The target is the TcdB toxin N-terminal helical domain-containing protein from Escherichia coli.

Target sequence, possibly one domain of the protein: MSPKDKKLIKILKDEIRTYISLPEKNSRKGIESLKNQASILEKLRADVSPVVQDNISEIISSLHSEYKSLKVEIDKKFM

Starting nanobody, numbered sequentially along the chain: QVQLVESGGGLVQAGGSLRLSCAASGIIFSTAVTAWYRQDPGKQRALVARIERIGSTKYDDSVKGRFTISRDNAKNTVHLQMNSLKPEDTAVYYCNALDLLEIFSYWGQGTQVTVSS

The predicted pose of the binder on its target:
Amino acid sequence: MSPKDKKLIKILKDEIRTYISLPEKNSRKGIESLKNQASILEKLRADVSPVVQDNISEIISSLHSEYKSLKVEIDKKFM
Amino acid sequence: QVQLVESGGGLVQAGGSLRLSCAASGIIFSTAVTAWYRQDPGKQRALVARIERIGSTKYDDSVKGRFTISRDNAKNTVHLQMNSLKPEDTAVYYCNALDLLEIFSYWGQGTQVTVSS
């Protein structure tokens, strides 16, 4: 595992822990965190084994689904 | 170390119900993406139901309206309520947890569900 990848994994873990701790995930901070998590995972996917690539792809799919769900909640707040 | 243990499988007549349970140690389900998969002989595992970190759910079309995935955060368990069972629901069912912190997918040993006509 390259030094760059170790740094990205640390940043990802910090971002996930911040997201989990948010009092409201249906917020600008929650949406930004999901985008940051996905961005870091995209960078990692290029450098990892096929098995880890598959896991990353599943995680990104889940982040997209979470994003859609939070976006609906946020849109409801402005109605 | 992560362990996922399924229970609740068995033999049931068509139209009946079963409730599958998955208990975890070494991972907190509320911070993971958890799912139930099924496997038919000679085939790859197929997604049946998934529950995400925020509690949102996704189902295979063949089970929508009949199956419900849920998570009990206090007990660190995930469940699959299987209603209106059909013979084609017969399979081995696996609990799965996708750990975003470790970028790793954990699997249980599976539990057999058999639906007789």

All structures and effects on binding described here are computed by a model rather than measured.

In the Leu100Thr design, predicted recognition of the target is better. This CDR3 position lies against the target's Ile59, and the smaller, more polar threonine keeps that contact. In CDR2, the binder's Glu52 gains packing against the target's Glu66, while Arg53 gains packing against Ile20 and a backbone hydrogen bond to Glu66. The benefit may therefore come from how the binder settles as a whole. This becomes the working design.

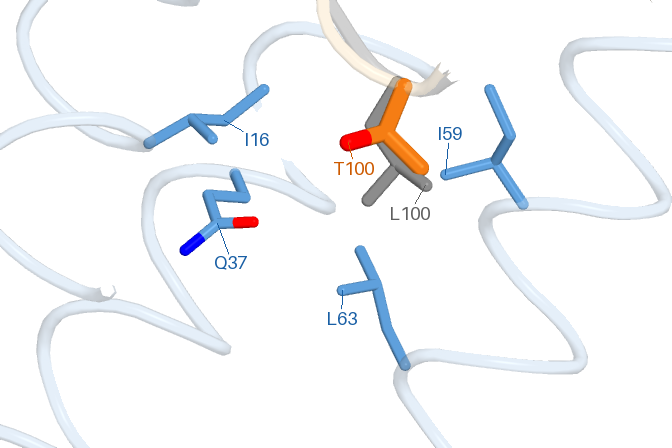
Leu100Thr near the target's Ile16, Gln37, Ile59 and Leu63, with the old side chain in gray, the new one in orange and target residues in blue. The close-ups each come from a single predicted structure, whose polar contacts are dashed; only those that persist from model to model count as bonds in the text.

For Ser105Asn, the prediction is tighter binding than the working design. Serine at this CDR3 position only grazes the target's Asn55, whereas asparagine hydrogen-bonds to its Glu58. The longer amide side chain suits an acidic partner, and the new bond plausibly outweighs the packing lost in CDR2, where Glu52 eases away from the target's Ser62 and Glu66, and Ile54 from its Lys25. The swap is carried forward.

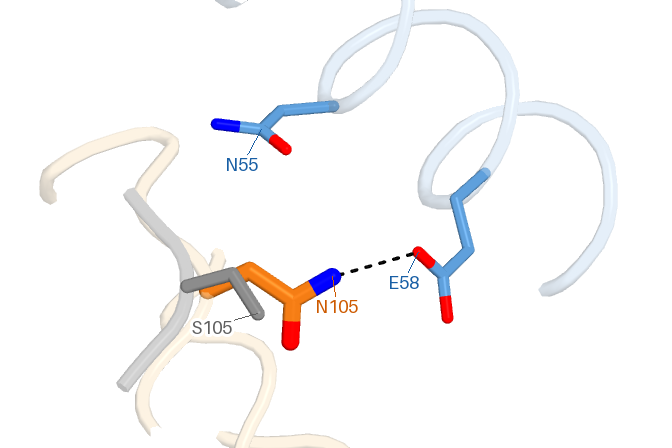
Ser105Asn with the target's Asn55 and Glu58.

With Phe104Leu, the binder is expected to hold the target about as avidly as before. Both side chains make only glancing contact with the target's Asn55, so the aromatic ring appears to offer nothing at this CDR3 position that leucine cannot. The working design keeps Phe104.

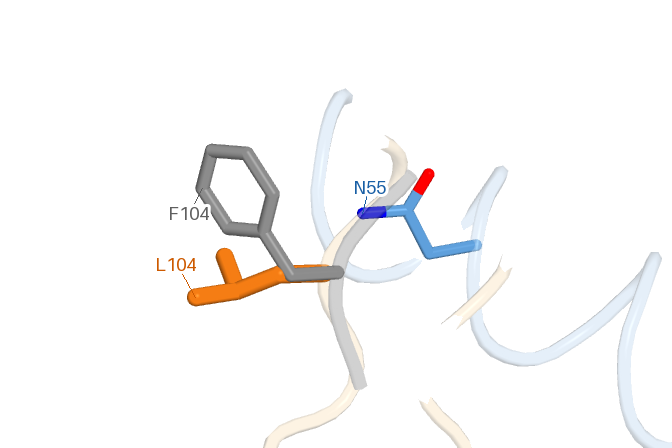
Phe104Leu beside the target's Asn55.

Where Leu101Val + Phe104Tyr is introduced, predicted affinity slips. In CDR3, Val101 still rests against the target's Lys13 and Ile16, and Tyr104 is as marginal to its Asn55 as phenylalanine is. The shorter valine may cover its partners less well, but the contacts show no clear loss and the effects of the swaps cannot be separated. Neither is kept.

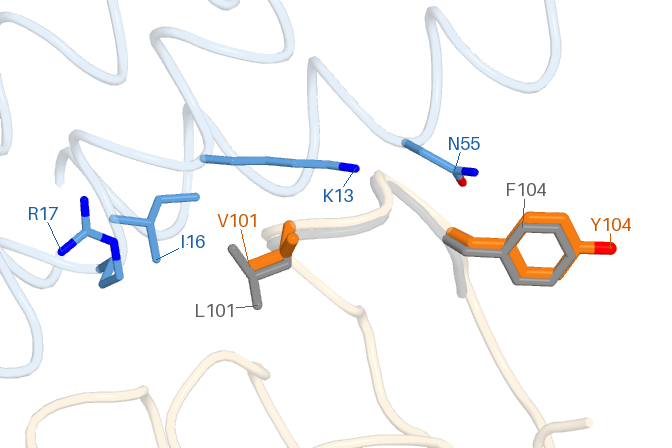
Leu101Val + Phe104Tyr with the target's Lys13, Ile16, Arg17 and Asn55.

In the Ser56Ala design, modelled recognition of the target is essentially intact. This CDR2 residue just brushes the target's Ser69 with or without its hydroxyl, which suggests that the group contributes little. Elsewhere, the binder's Ile54 regains contact with the target's Lys25, while Thr31 loses contact with Ile20. The working design is unchanged.

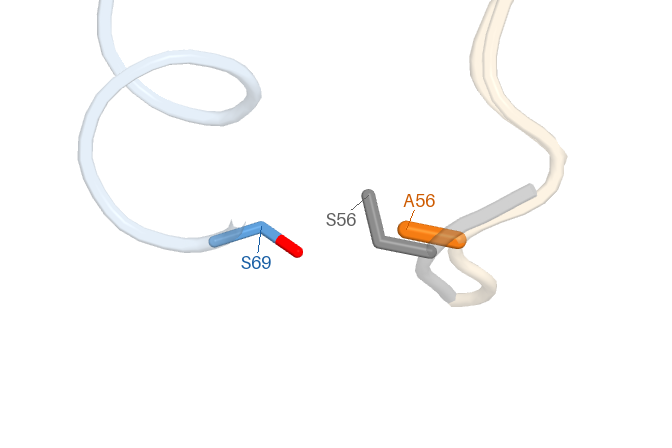
Ser56Ala beside the target's Ser69.

For Leu101Glu + Asn105Arg, the model predicts looser binding. Glu101 stays against the target's Lys13 and Ile16 and adds a salt bridge to Arg17, while Arg105 replaces the hydrogen bond to Glu58 with a salt bridge. The binder's Leu98 also gains packing against the target's Asn55, and Ile103 against Leu12 and Leu41. These gains do not explain the decline. One possibility is that the new charges cost more in lost hydration than their pairing returns, particularly beside the hydrophobic Ile16. Both swaps are dropped.

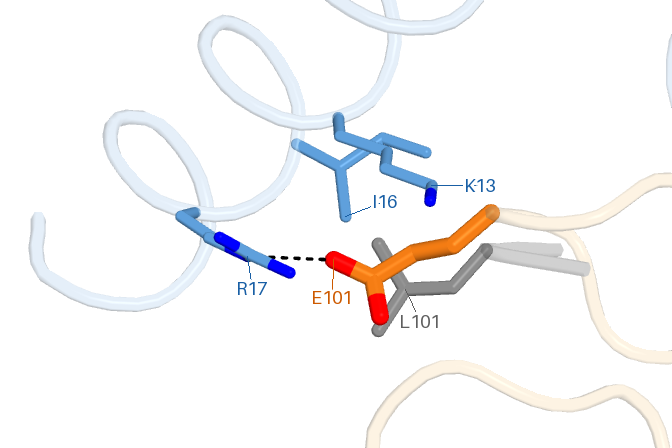
The Leu101Glu swap with the target's Lys13, Ile16 and Arg17.

With Asn96Asp + Leu101Ile, the binder is expected to engage the target far less avidly. Position 96, at the base of CDR3, has no stable target contact in either form, and Ile101 retains leucine's partners, Lys13 and Ile16. The binder's Thr31 loses the target's Ile16 and Asn105 loses its hydrogen bond to Glu58, although Leu98 gains contact with Asn55 and Ile103 with Ile56. A new charge at the loop's base or altered branching at position 101 could shift CDR3, but neither is tested alone. The pair is discarded.

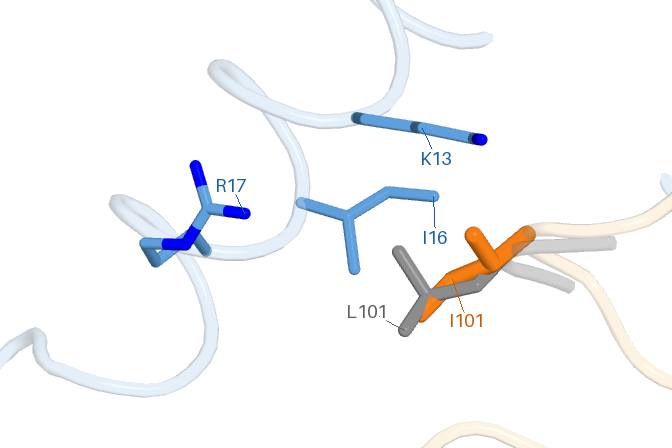
The Leu101Ile swap with the target's Lys13, Ile16 and Arg17.

Where Ile103Asp is made, predicted affinity falls sharply. In the working design, this CDR3 isoleucine lies against the target's Ile59 and makes a backbone hydrogen bond to Asn55. With aspartate, the model cannot place the binder reliably, so no new contacts can be described. The surrounding target surface is rich in leucine, isoleucine and valine, and probably accommodates a carboxylate poorly. Ile103 stays.

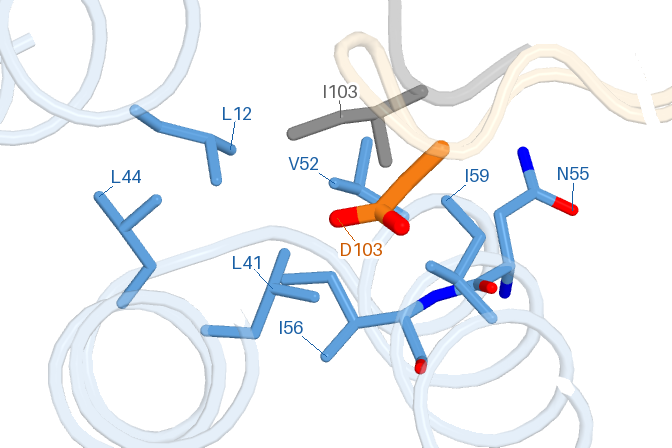
Ile103Asp laid onto the earlier design's pose, with target residues including Leu12, Leu41, Asn55 and Ile59.

In the Thr34Met + Phe104Ser design, computed recognition of the target is better. The binder's position 34, in CDR1, has no lasting target contact as either residue, and Ser104 only skims the target's Asn55, as phenylalanine does. The differences lie elsewhere: the binder's Glu52 regains packing against the target's Glu66 and Ile103 gains Leu12, while Thr31 loses Ile20. An indirect effect on the loops is plausible, though it cannot be assigned to either swap. Both enter the working design.

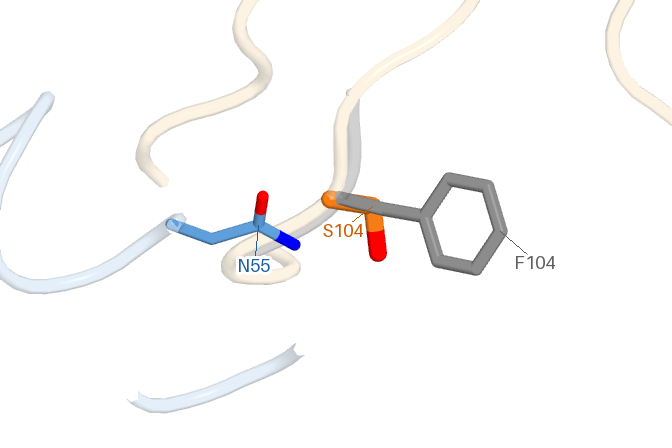
The Phe104Ser swap beside the target's Asn55.

For Arg53Gly, predicted binding is much looser. This CDR2 arginine lies against the target's Tyr19, Ile20 and Glu66, hydrogen-bonds to Gln37 and forms a salt bridge with Glu66. Glycine preserves only the backbone hydrogen bond to Glu66. The binder's Ile28 and Thr31 gain contact with the target's Ile20, and Ile54 gains a backbone bond to Glu66, but the contact between Thr31 and Ile16 and the bond between Asn105 and Glu58 disappear. Arginine seems well suited here because its long stem covers nonpolar surface while its charged tip meets polar partners. It is retained.

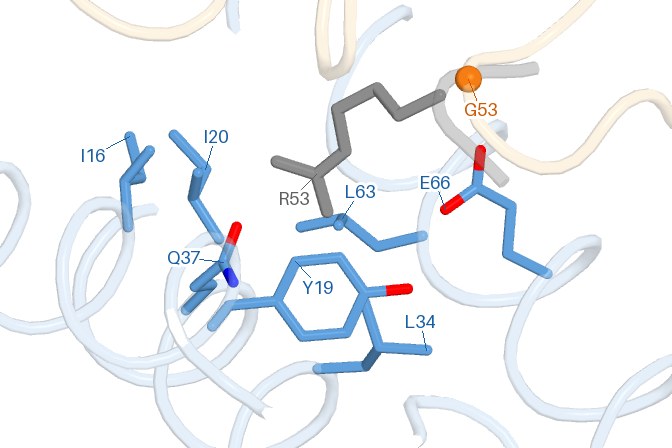
Arg53Gly with target residues including Tyr19, Ile20, Gln37 and Glu66.

With Ile103Thr, the model suggests that the binder may well hold the target just as before. Threonine keeps the backbone hydrogen bond to the target's Asn55 and the contact with Ile59, but gives up isoleucine's packing against Leu12 and Leu41. That extra packing thus appears dispensable. Threonine is neutral and branched like isoleucine, so the earlier result with aspartate more likely reflects charge or shape than smaller size. The working design keeps Ile103.

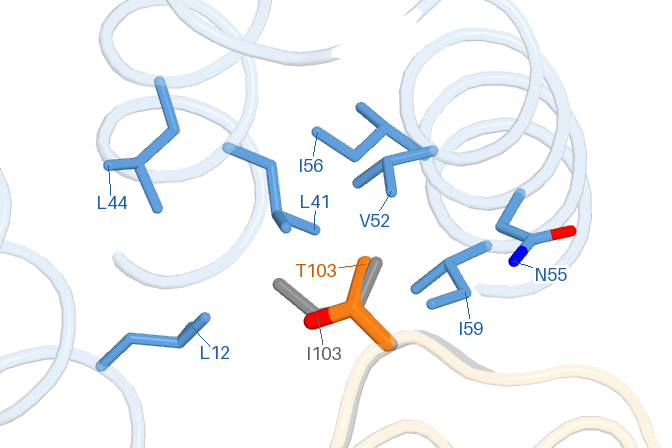
Ile103Thr with target residues including Leu12, Leu41, Asn55 and Ile59.

Where Leu101Phe is made, predicted affinity is preserved. The ring maintains leucine's contacts with the target's Lys13 and Ile16 and extends to Arg17. There seems to be room for a larger hydrophobic side chain here, but the added contact brings no clear benefit. Leu101 remains.

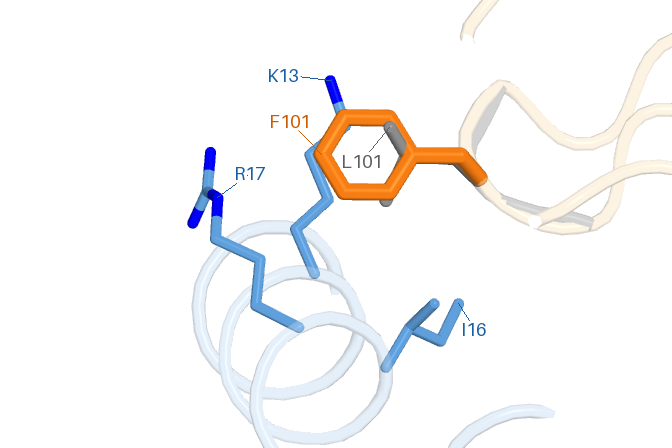
Leu101Phe with the target's Lys13, Ile16 and Arg17.

In the Asp99Phe + Leu101Thr design, predicted recognition of the target is poorer. Position 99 of CDR3 stays at the fringe of the target's Ile59 despite the larger side chain. Thr101 still meets Lys13 and Ile16, and the binder's Ile103 gains packing against Asn55, so the contacts leave the decline unexplained. Threonine, valine and isoleucine all branch close to the backbone, and each appears at position 101 in a design that fares worse. That shape may fit poorly, though a second swap accompanies it every time. Neither swap is adopted.

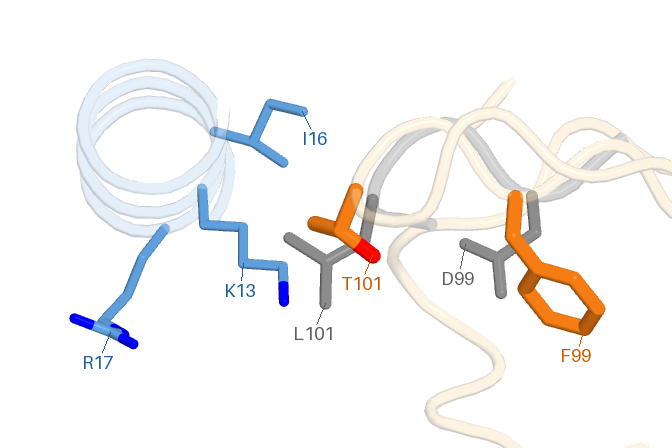
Leu101Thr + Asp99Phe with the target's Lys13, Ile16 and Arg17.

For Arg53Val + Ser104Pro, the prediction is far looser binding, and the model finds no dependable arrangement of the complex. Valine lacks the reach and charge to reproduce arginine's bonds to the target's Gln37 and Glu66. Proline replaces a serine that has little contact with the target's Asn55, but it could constrain the CDR3 backbone. Given the glycine result, losing Arg53 may be enough to explain the outcome, although proline could add to it. The working design stands.

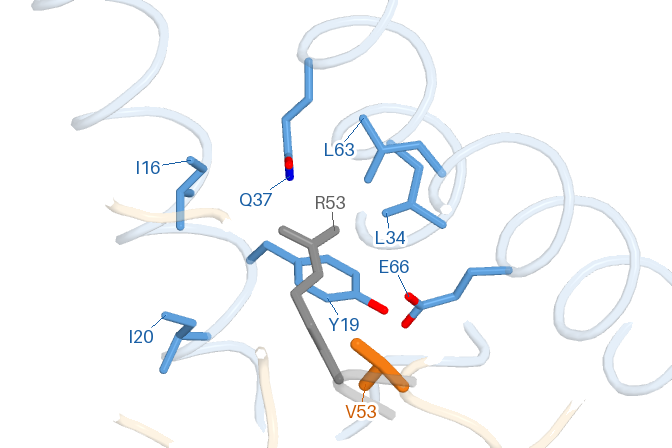
The Arg53Val swap with target residues including Tyr19, Ile20, Gln37 and Glu66.

With Thr31Ser, the binder is expected to bind about as avidly as the working design. Threonine in CDR1 sits against the target's Ile16, whereas serine, lacking the methyl group, only lightly touches Ile16 and Ile20. This small hydrophobic contact appears to matter little. The swap is not taken up.

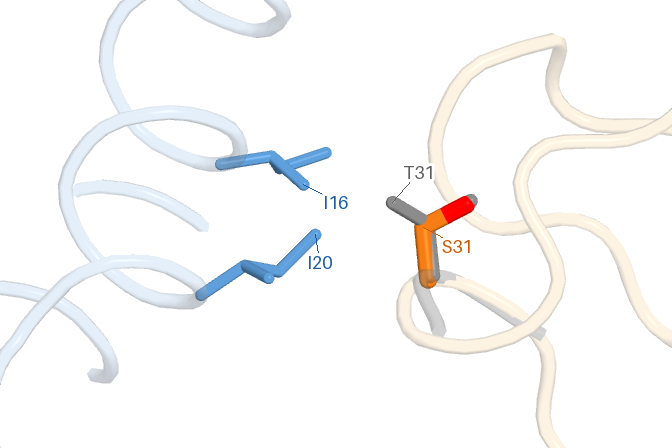
Thr31Ser with the target's Ile16 and Ile20.

Where Ser30Asn is made, computed affinity holds steady. Either residue at this CDR1 position just grazes the target's Ile20, whose nonpolar side chain offers an amide no hydrogen-bonding partner. The binder's Glu52 gains packing against the target's Ser65, with no evident benefit. Ser30 stays in the working design.

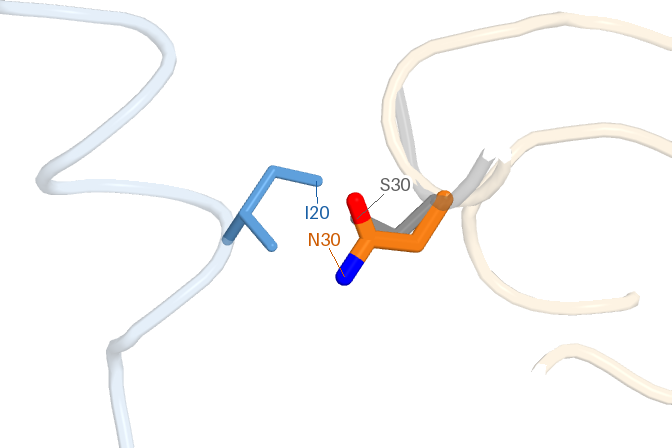
Ser30Asn beside the target's Ile20.

In the Thr31Leu + Leu98Arg design, predicted recognition of the target is far poorer, and the binder's placement becomes too uncertain to assign contacts. In the working design, Thr31 meets the target's Ile16, and Leu98 of CDR3 lies against its Glu58 and Ile59. Arginine could in principle pair with Glu58, but it would also bring a charge beside Ile59, while leucine at position 31 could crowd Ile16. Either might be responsible, and both are rejected.

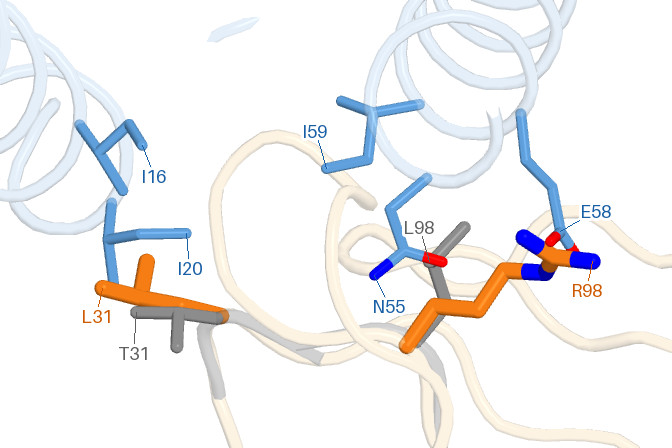
Thr31Leu + Leu98Arg laid onto the earlier design's pose, with the target's Ile16, Ile20, Asn55, Glu58 and Ile59.

For Glu52Ser, predicted binding matches that of the working design. This CDR2 glutamate hydrogen-bonds to the target's Ser62 and Ser65, but also sits close to the like charge of Glu66. Serine stays in contact with Glu66 and removes both the bonds and the repulsion, effects that may roughly cancel. The binder's Ile54 also gains contact with the target's Lys25, while Arg53 loses its backbone bond to Glu66. Glu52 is kept.

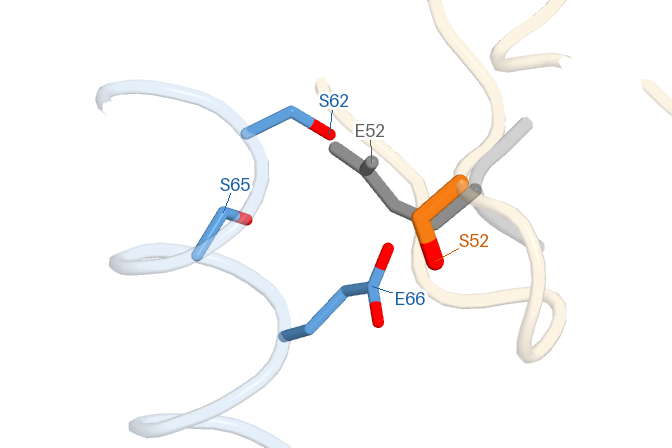
Glu52Ser with the target's Ser62, Ser65 and Glu66.

The best design overall carries Thr34Met + Leu100Thr + Phe104Ser + Ser105Asn. It is predicted to bind far better than the starting nanobody, and its interface is modelled with confidence.

Final sequence: QVQLVESGGGLVQAGGSLRLSCAASGIIFSTAVMAWYRQDPGKQRALVARIERIGSTKYDDSVKGRFTISRDNAKNTVHLQMNSLKPEDTAVYYCNALDTLEISNYWGQGTQVTVSS

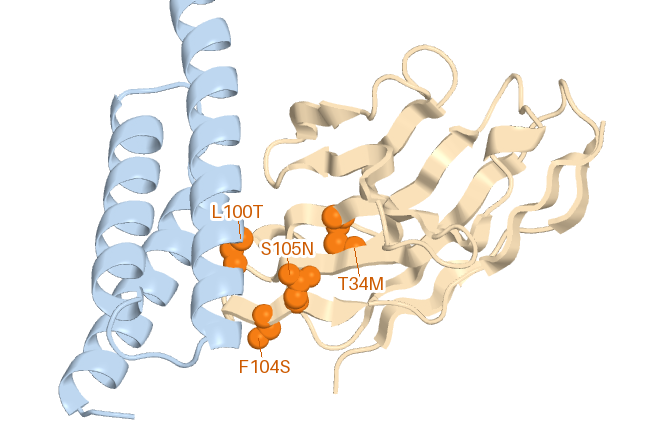
The final complex, with the target in pale blue, the binder in pale orange and the side chains that differ from the start as orange spheres.

The predictions favor a binder that engages this helical target mainly through CDR2 and CDR3. In CDR2, the clearest preference is for Arg53, which combines packing against the target's Tyr19 and Ile20 with bonds to Gln37 and Glu66. Beside it, the binder's hydrophobic Ile54 covers the target's Tyr19, Glu66 and Leu70, though it is never varied. Position 52 accepts glutamate or serine.

In CDR3, the predictions favor uncharged side chains around the target's Ile59: leucine at 98, threonine over leucine at 100, and isoleucine or threonine at 103, where the backbone bonds to the target's Asn55. Leucine or phenylalanine at 101 suits the target's Lys13 and Ile16, and the binder's Glu102, also never varied, pairs with Lys13. Asparagine at 105 supplies a neutral hydrogen-bond donor for the target's Glu58. The binder's positions 30, 56 and 104 are peripheral and tolerate conservative swaps, and position 31 accepts threonine or serine. Met34 and Ser104 are supported only as a pair.

The clearest things to avoid are removing the Arg53 side chain and placing aspartate at 103. Evidence from paired swaps also argues, less firmly, against new charges at 96, 98, 101 or 105, against valine, isoleucine or threonine at 101, and against added bulk at 31. Extra salt bridges or packing contacts do not by themselves ensure better predicted binding to this target.